# Side-chain swaps in a minibinder against a WapI family immunity protein

## The starting interface

The starting design was a 75-residue minibinder that lay with two helices against a WapI family immunity protein from Erwinia aphidicola. All structures and outcomes here were computed rather than measured, and real binding may differ.

Target: MFEINDDNLRFSVTPFERITDNDIDPITHTWDWIKVYIEFAVIGLTSQFETSFTVGELTELKASVKKVQAALENHATTNVIFDSLERQISITFGTLTGSDGVSVSLILRPEGHLESAEITYTFFIDQSYFDGIFARINKMISWQN

Starting design: SDDDLPEVTFEISDEEQMVRALRSALEVAQESGRPARVHFRVRDDGGEIKEPTFIVRPDMRFRTLHSTLRAVLRQ

Predicted starting complex, target first:
């Protein structure tokens, strides 16, 4: 379990299968799909479900998180949104006015359709979280069966 | 009846347009609560056009629709 794991929140994204695309982008494999298991747990609420991301999406997410890290370091304001192609995961990162923290707003939809339950949750991270976040994104991008 | 289904056409000439067309097709079906008849007009690098037609259901996953369209275009 990794990505965010503290006393009040467990949020993890665990890769378990790669579906290789040999057609569109055989050199960079940006259209490979990484299937993941999502775990979310706070007091009073747990959710577990499967979703998937393309390597291209994860690469863009990584670039976006680098922008957030740089904005925090430079005391600049930023707001970055990741909305997955499956629309099951949305993550918004924003730098906080007057603090050294980053707000992270999750929208989780266990199913990929309109009638899915929707979980919203906001938490805060600081500079110390970024290395772990990058390591987990890289683990998904490099996942092999 | 089937003649009442939402019907739309999307032009696709690159990957970005394909992603937008597939997401929009899903939105049409989801917003109506009904299947949508979707024509994808896809232009390849040589200018050749293929125009497969799909019935897109509200509960389809993006990944499934994407892989199915690509499989059809490979033929």
């Amino acid at each position: 379990m990794f990505e965010i794991n503290d006393d009040n929140l467990r949020f993890s994204v665990t890769p378990f299968e790669r579906i290789t695309d040999n057609d569109i982008d055989p050199i960079t494999h940006t259209w490979d799909w990484i299937k993941v298991y999502i775990e979310f747990a706070v007091i009073g609420l747990t959710s577990q479900f499967e979703t998937s991301f393309t390597v291209g999406e994860l690469t863009e997410l990584k670039a976006s998180v680098k922008k957030v890290q740089a904005a925090l370091e430079n005391h600049a304001t930023t707001n970055v949104i990741f909305d997955s192609l499956e629309r099951q995961i949305s993550i918004t990162f924003g730098t906080l006015t007057g603090s050294d923290g980053v707000s992270v707003s999750l929208i989780l939809r266990p199913e990929g359709h309109l009638e899915s339950a929707e979980i919203t949750y906001t938490f805060f991270i600081d500079q110390s979280y970024f290395d772990g976040i990058f390591a987990r994104i890289n683990k998904m991008i490099s996942w092999q069966n | 009846s089937d003649d009442d289904l939402p019907e739309v056409t999307f032009e696709i000439s690159d990957e970005e347009q394909m992603v937008r067309a597939l997401r929009s097709a899903l939105e049409v079906a989801q917003e109506s609560g009904r299947p949508a008849r979707v024509h994808f007009r896809v232009r390849d690098d040589g200018g050749e056009i293929k125009e497969p037609t799909f019935i897109v259901r509200p509960d389809m996953r993006f990944r499934t629709l994407h892989s199915t369209l690509r499989a059809v275009l490979r033929q």

Helix 1 of the binder ran past target Trp31 and Arg87. Helix 2 covered target Trp33, Leu85 and Glu86 and reached the loop carrying Asp23 and Ile24. Each trial was made from, and compared with, the best design so far, called the parent. Swaps always refer to binder residues.

## The rim

Trial 1 combined E31F+R74K. Glu31 had grazed target Leu114, and Arg74 had formed a salt bridge with target Asp23. Introduced into the parent, the pair produced no net change in predicted binding and was not kept. Phe31 remained peripheral, and Lys74 preserved the bridge.

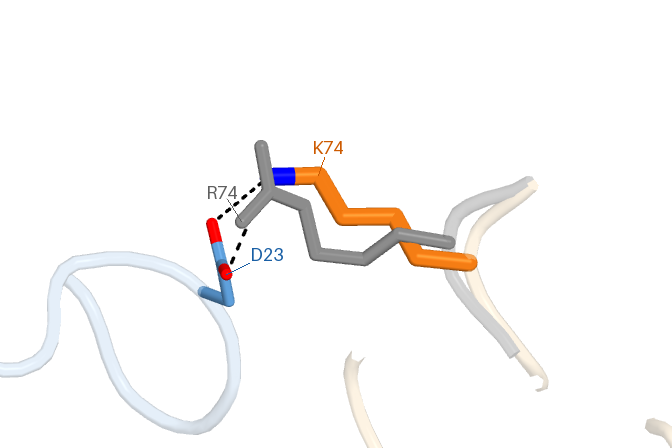
R74K beside target Asp23, with the old side chain gray, the new one orange and target residues blue. Dashes in these pictures mark polar contacts in a single prediction; the discussion ignores those that don't recur across predictions.

Trial 2 made R74K alone, at the same bridge to target Asp23. Modelled affinity held steady, and the parent stayed. Lysine paired with the aspartate as arginine had, suggesting that either positive group served.

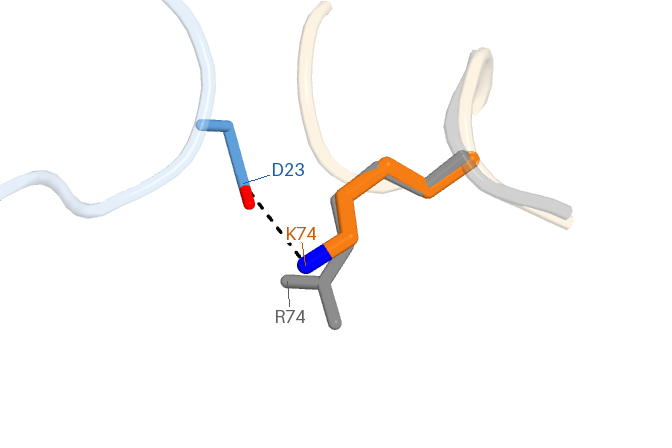
R74K with target Asp23.

Trial 3, P58N, replaced a loop proline that only brushed target His113. The variant was predicted to engage the target about as strongly as the parent and was set aside. Asn58 was equally marginal to the interface.

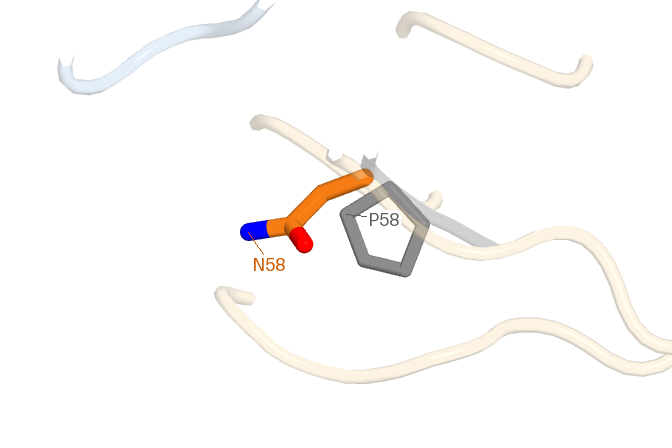
P58N, with no target residue near enough to draw.

## Around target Trp33 and Glu86

In trial 4, F62R replaced a ring that rested against target Trp33, Leu85 and Glu86, at a position also linked to Glu86 by a backbone hydrogen bond. The swap made predicted binding weaker and was dropped. The binder could not be placed reliably, perhaps because a charge suited this largely nonpolar patch poorly.

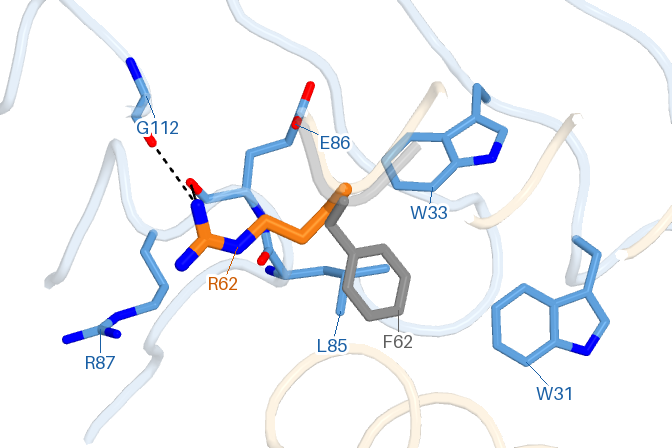
F62R among target Trp31, Trp33, Leu85, Glu86, Arg87 and Gly112.

Trial 5 made R63Q+R74N. Arg63 had touched target Ile19 and Trp33, hydrogen-bonded to Ser52 and paired with Glu86, close to the like charge of Lys35. Arg74 had bridged to target Asp23. The computed interface was likely equal to that of the parent, which stayed. Gln63 retained target Trp33 and made a backbone hydrogen bond to Glu86, while Asn74 found no lasting partner. Neither salt bridge appeared essential, although reduced repulsion may have offset their loss.

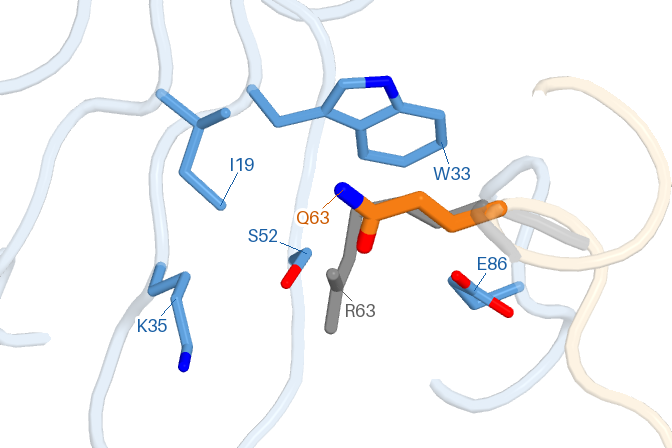
R63Q with target Ile19, Trp33, Lys35, Ser52 and Glu86.

Trial 6 paired V19Q+R61K. Val19 had leaned on target Trp31, while Arg61 had touched target Glu86 and hydrogen-bonded to Gln88. Following these swaps, the target was expected to be bound less well, and both were discarded. No dependable arrangement emerged. A polar group against tryptophan or lysine's shorter reach could have been responsible.

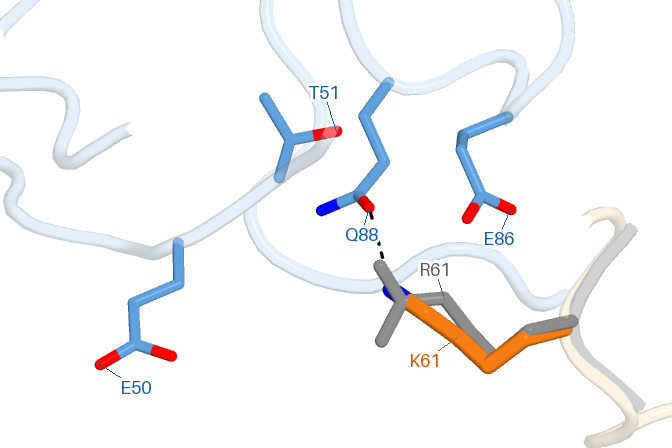
R61K with target Glu50, Thr51, Glu86 and Gln88.

Trial 7 made F62V+H66Y. Phe62 had covered target Trp33, Leu85 and Glu86, and His66 had lain against target Trp31. Together the swaps produced a gain in predicted binding and entered the parent. Val62 kept the contacts with target Trp33 and Glu86, and Tyr66 met Trp33 and hydrogen-bonded to target Asp21. Val19 gained target Leu85 and Arg63 gained target Lys35, though Arg61 lost its bond to target Gln88. The smaller valine may have made room for tyrosine, but neither swap was tested alone.

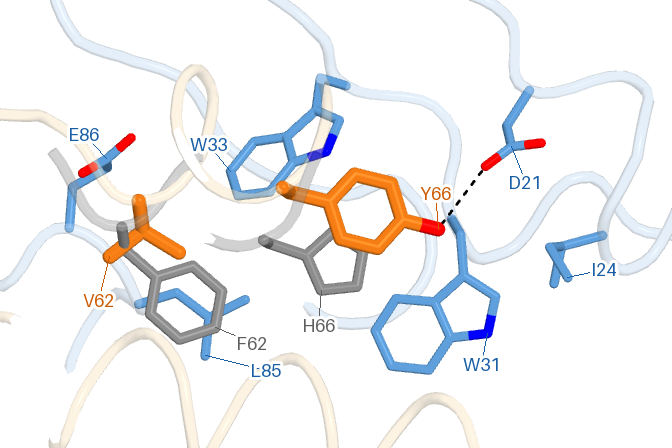
F62V+H66Y with target Asp21, Ile24, Trp31, Trp33, Leu85 and Glu86.

## The loops carrying target Arg87 and His113

Trial 8, E27D, shortened the acid paired with target Arg87. Modelled affinity rose, and the variant became the parent. Asp27 kept the salt bridge, and binder Arg23 gained a hydrogen bond to the backbone of target Leu85. The shorter side chain may have let helix 1 settle more favorably against this loop.

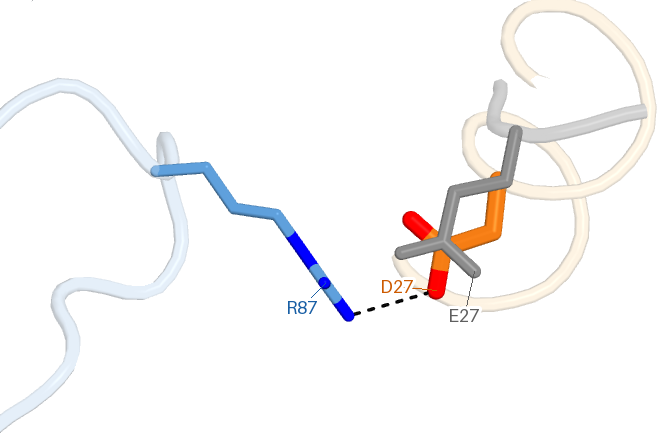
E27D with target Arg87.

Trial 9, R23F+D27Y, put rings in place of the arginine bonded to target Leu85 and the aspartate paired with target Arg87. The variant was predicted to engage the target far less strongly and was dropped. It had no reliable placement, plausibly because two polar links were exchanged for bulk at once.

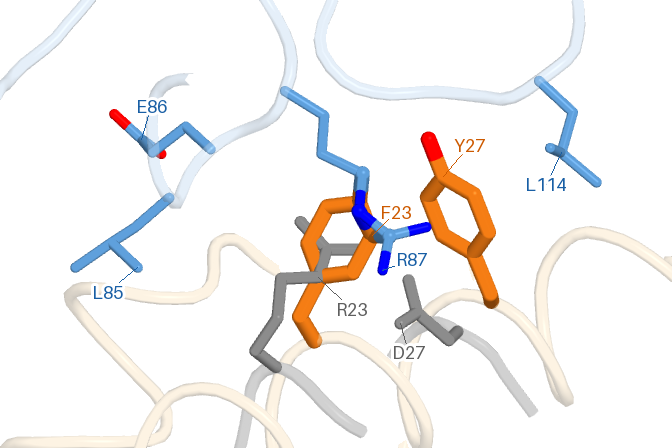
R23F+D27Y with target Leu85, Glu86, Arg87 and Leu114.

Trial 10, P58Y, returned to the proline skimming target His113. The swap made computed binding no different and was not retained. Tyr58 lay against target His113 and Glu115 and hydrogen-bonded to the latter, while binder Asp59 also reached His113. These added contacts may have been too exposed to matter.

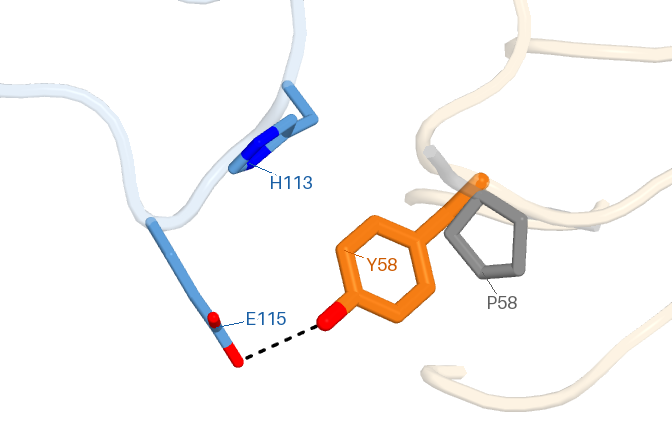
P58Y with target His113 and Glu115.

## The patch around target Trp31 and its flanks

Trial 11, E15M, replaced a glutamate resting on target Ile24 and Trp31. The modelled interface was likely better than the parent's, and the swap was carried forward. Met15 touched the same residues, probably suiting their nonpolar surfaces better than a carboxylate. Tyr66 now packed against target Asp21 as well as hydrogen-bonding to it, while binder Gln30 lost its packing against target Leu114.

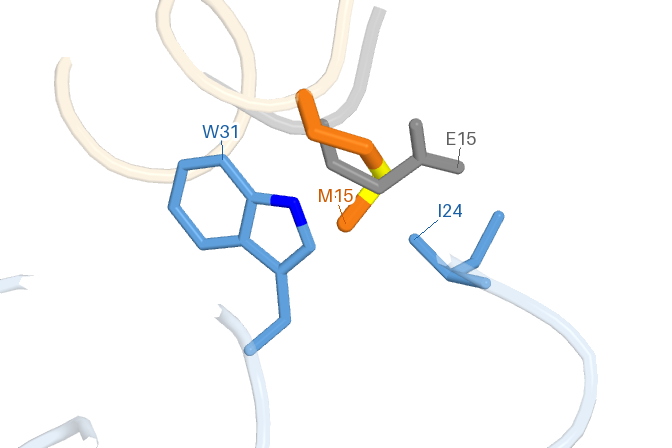
E15M with target Ile24 and Trp31.

Trial 12 made V62Y+R70H. Val62 had contacted target Trp33 and Glu86, and Arg70 had bridged to target Asp21 and touched Ile24. After these swaps, the target was expected to be bound far less well, so the parent stayed. No trustworthy complex was obtained. Tyr62 may have crowded binder Tyr66, or the shorter, mostly neutral histidine may have forfeited the bridge.

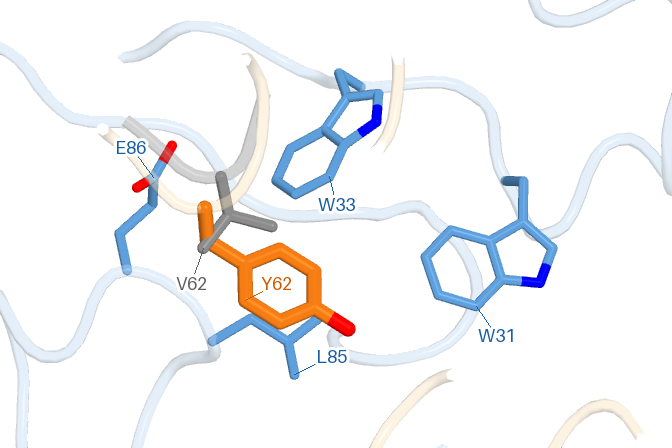
V62Y with target Trp31, Trp33, Leu85 and Glu86.

Trial 13 combined M15F+V19Y. Met15 had lain on target Ile24 and Trp31, and Val19 on target Trp31 and Leu85. Introduced into the parent, they produced a large loss in predicted binding and were discarded. Phe15 kept both partners, and Tyr19 added target Trp33, Thr54 and a hydrogen bond to the Trp31 backbone. Arg63 bonded to target Ser52, but Tyr66 stopped packing against target Asp21. The contacts did not explain so large a loss, though crowding was possible.

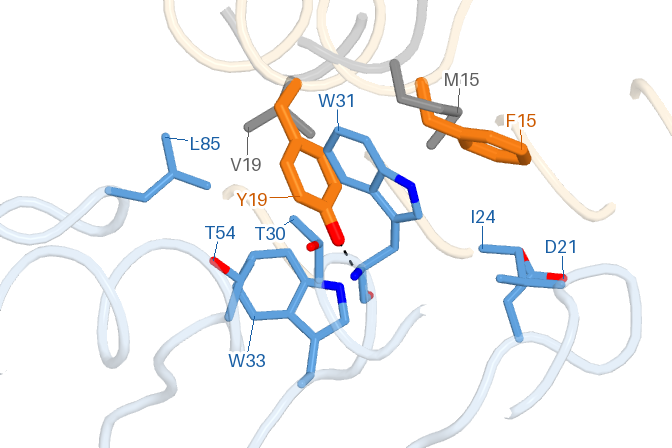
M15F+V19Y with target Asp21, Ile24, Thr30, Trp31, Trp33, Thr54 and Leu85.

Trial 14 made R23I+Y66A. Arg23 had engaged target Leu85 and Arg87, and Tyr66 had engaged target Asp21 and Trp33. Modelled affinity fell sharply, and neither swap was kept. Both new side chains scarcely reached the target. Met15 exchanged target Trp31 for Asp23, Val19 lost target Leu85, and Glu16 gained target Ile24, suggesting that the binder shifted once both helices lost support.

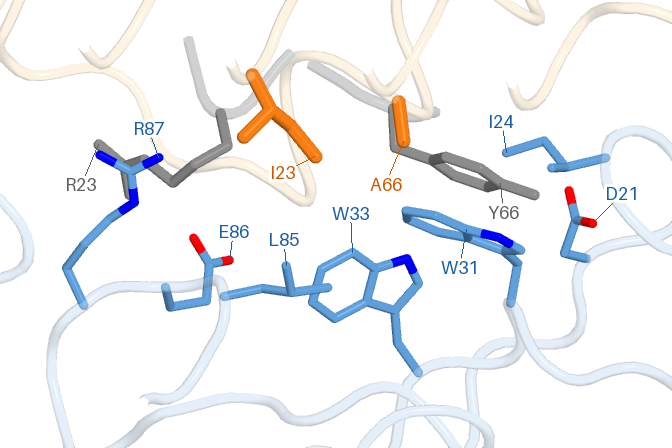
R23I+Y66A with target Asp21, Ile24, Trp31, Trp33, Leu85, Glu86 and Arg87.

Trial 15, R63M, replaced the arginine lying across target Ile19, Trp33 and Lys35. The variant was predicted to bind about as strongly as the parent, which was retained. Met63 preserved that packing and the backbone hydrogen bond to target Glu86, so the charge appeared dispensable.

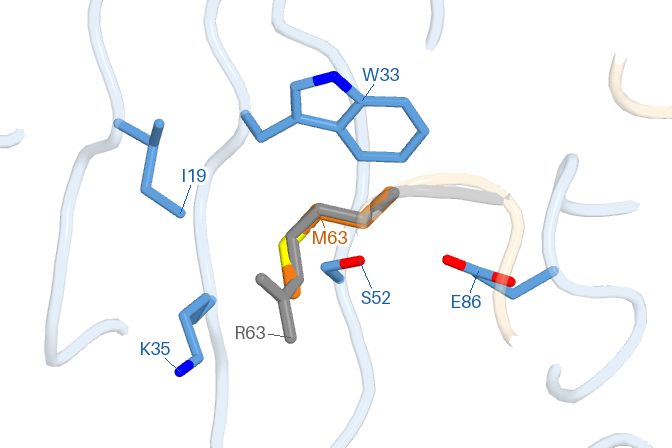
R63M with target Ile19, Trp33, Lys35, Ser52 and Glu86.

Trial 16 made E16T+Q30E. Glu16 had rested on target Trp31, and Gln30 had hydrogen-bonded to the backbone of target Gly112. The pair made predicted binding much weaker and was dropped. Thr16 hardly reached target Trp31. Glu30 bridged to target Arg87, touched His113 and Leu114, and bonded to the Leu114 backbone. Lost tryptophan packing or competition with binder Asp27 for target Arg87 may have outweighed these additions.

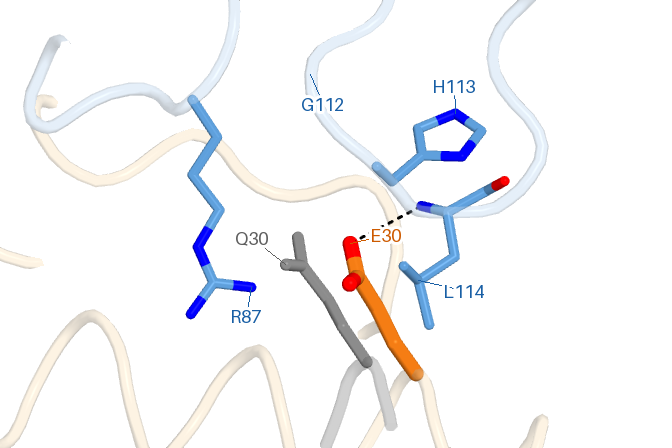
Q30E with target Arg87, Gly112, His113 and Leu114.

## The whole interface

The best design came from trial 11 and carried E15M+E27D+F62V+H66Y. It was predicted to bind far better than the starting design, with a confidently modelled interface.

Final design: SDDDLPEVTFEISDMEQMVRALRSALDVAQESGRPARVHFRVRDDGGEIKEPTFIVRPDMRVRTLYSTLRAVLRQ

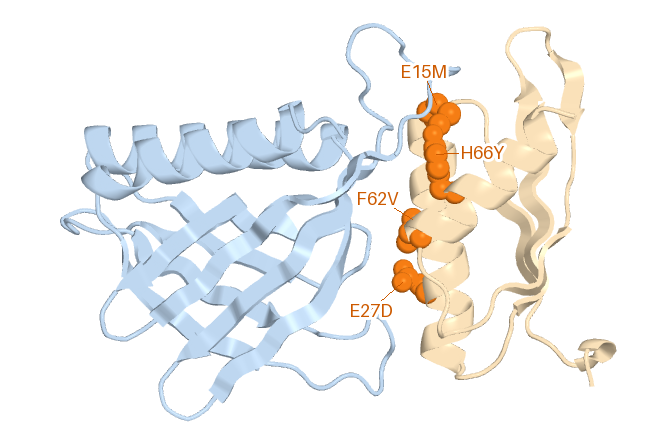
The final complex, with the target pale blue, the binder pale orange and side chains that differ from the start as orange spheres.

The predictions favored modest nonpolar side chains over target Ile24, Trp31, Trp33 and Leu85: methionine at binder position 15 and valine at 19 and 62. Val62 came together with Tyr66, which linked target Trp33 to Asp21. At the target's Leu85–Arg87 loop, they favored a short acid at binder position 27 beside the hydrogen bond donor Arg23. Binder Glu16, Gln30, Arg61 and Arg70 also seemed worth keeping, although they were changed only in pairs. Positions 31, 58, 63 and 74 tolerated the swaps tried.

The predictions argued against arginine at 62 and, on the evidence of paired swaps, against adding rings at 15 and 19 or at 23 and 27, placing tyrosine at 62 beside Tyr66, or trimming 23 and 66 together. They favored side chains matched in size and polarity to the central patch over those that merely added contacts.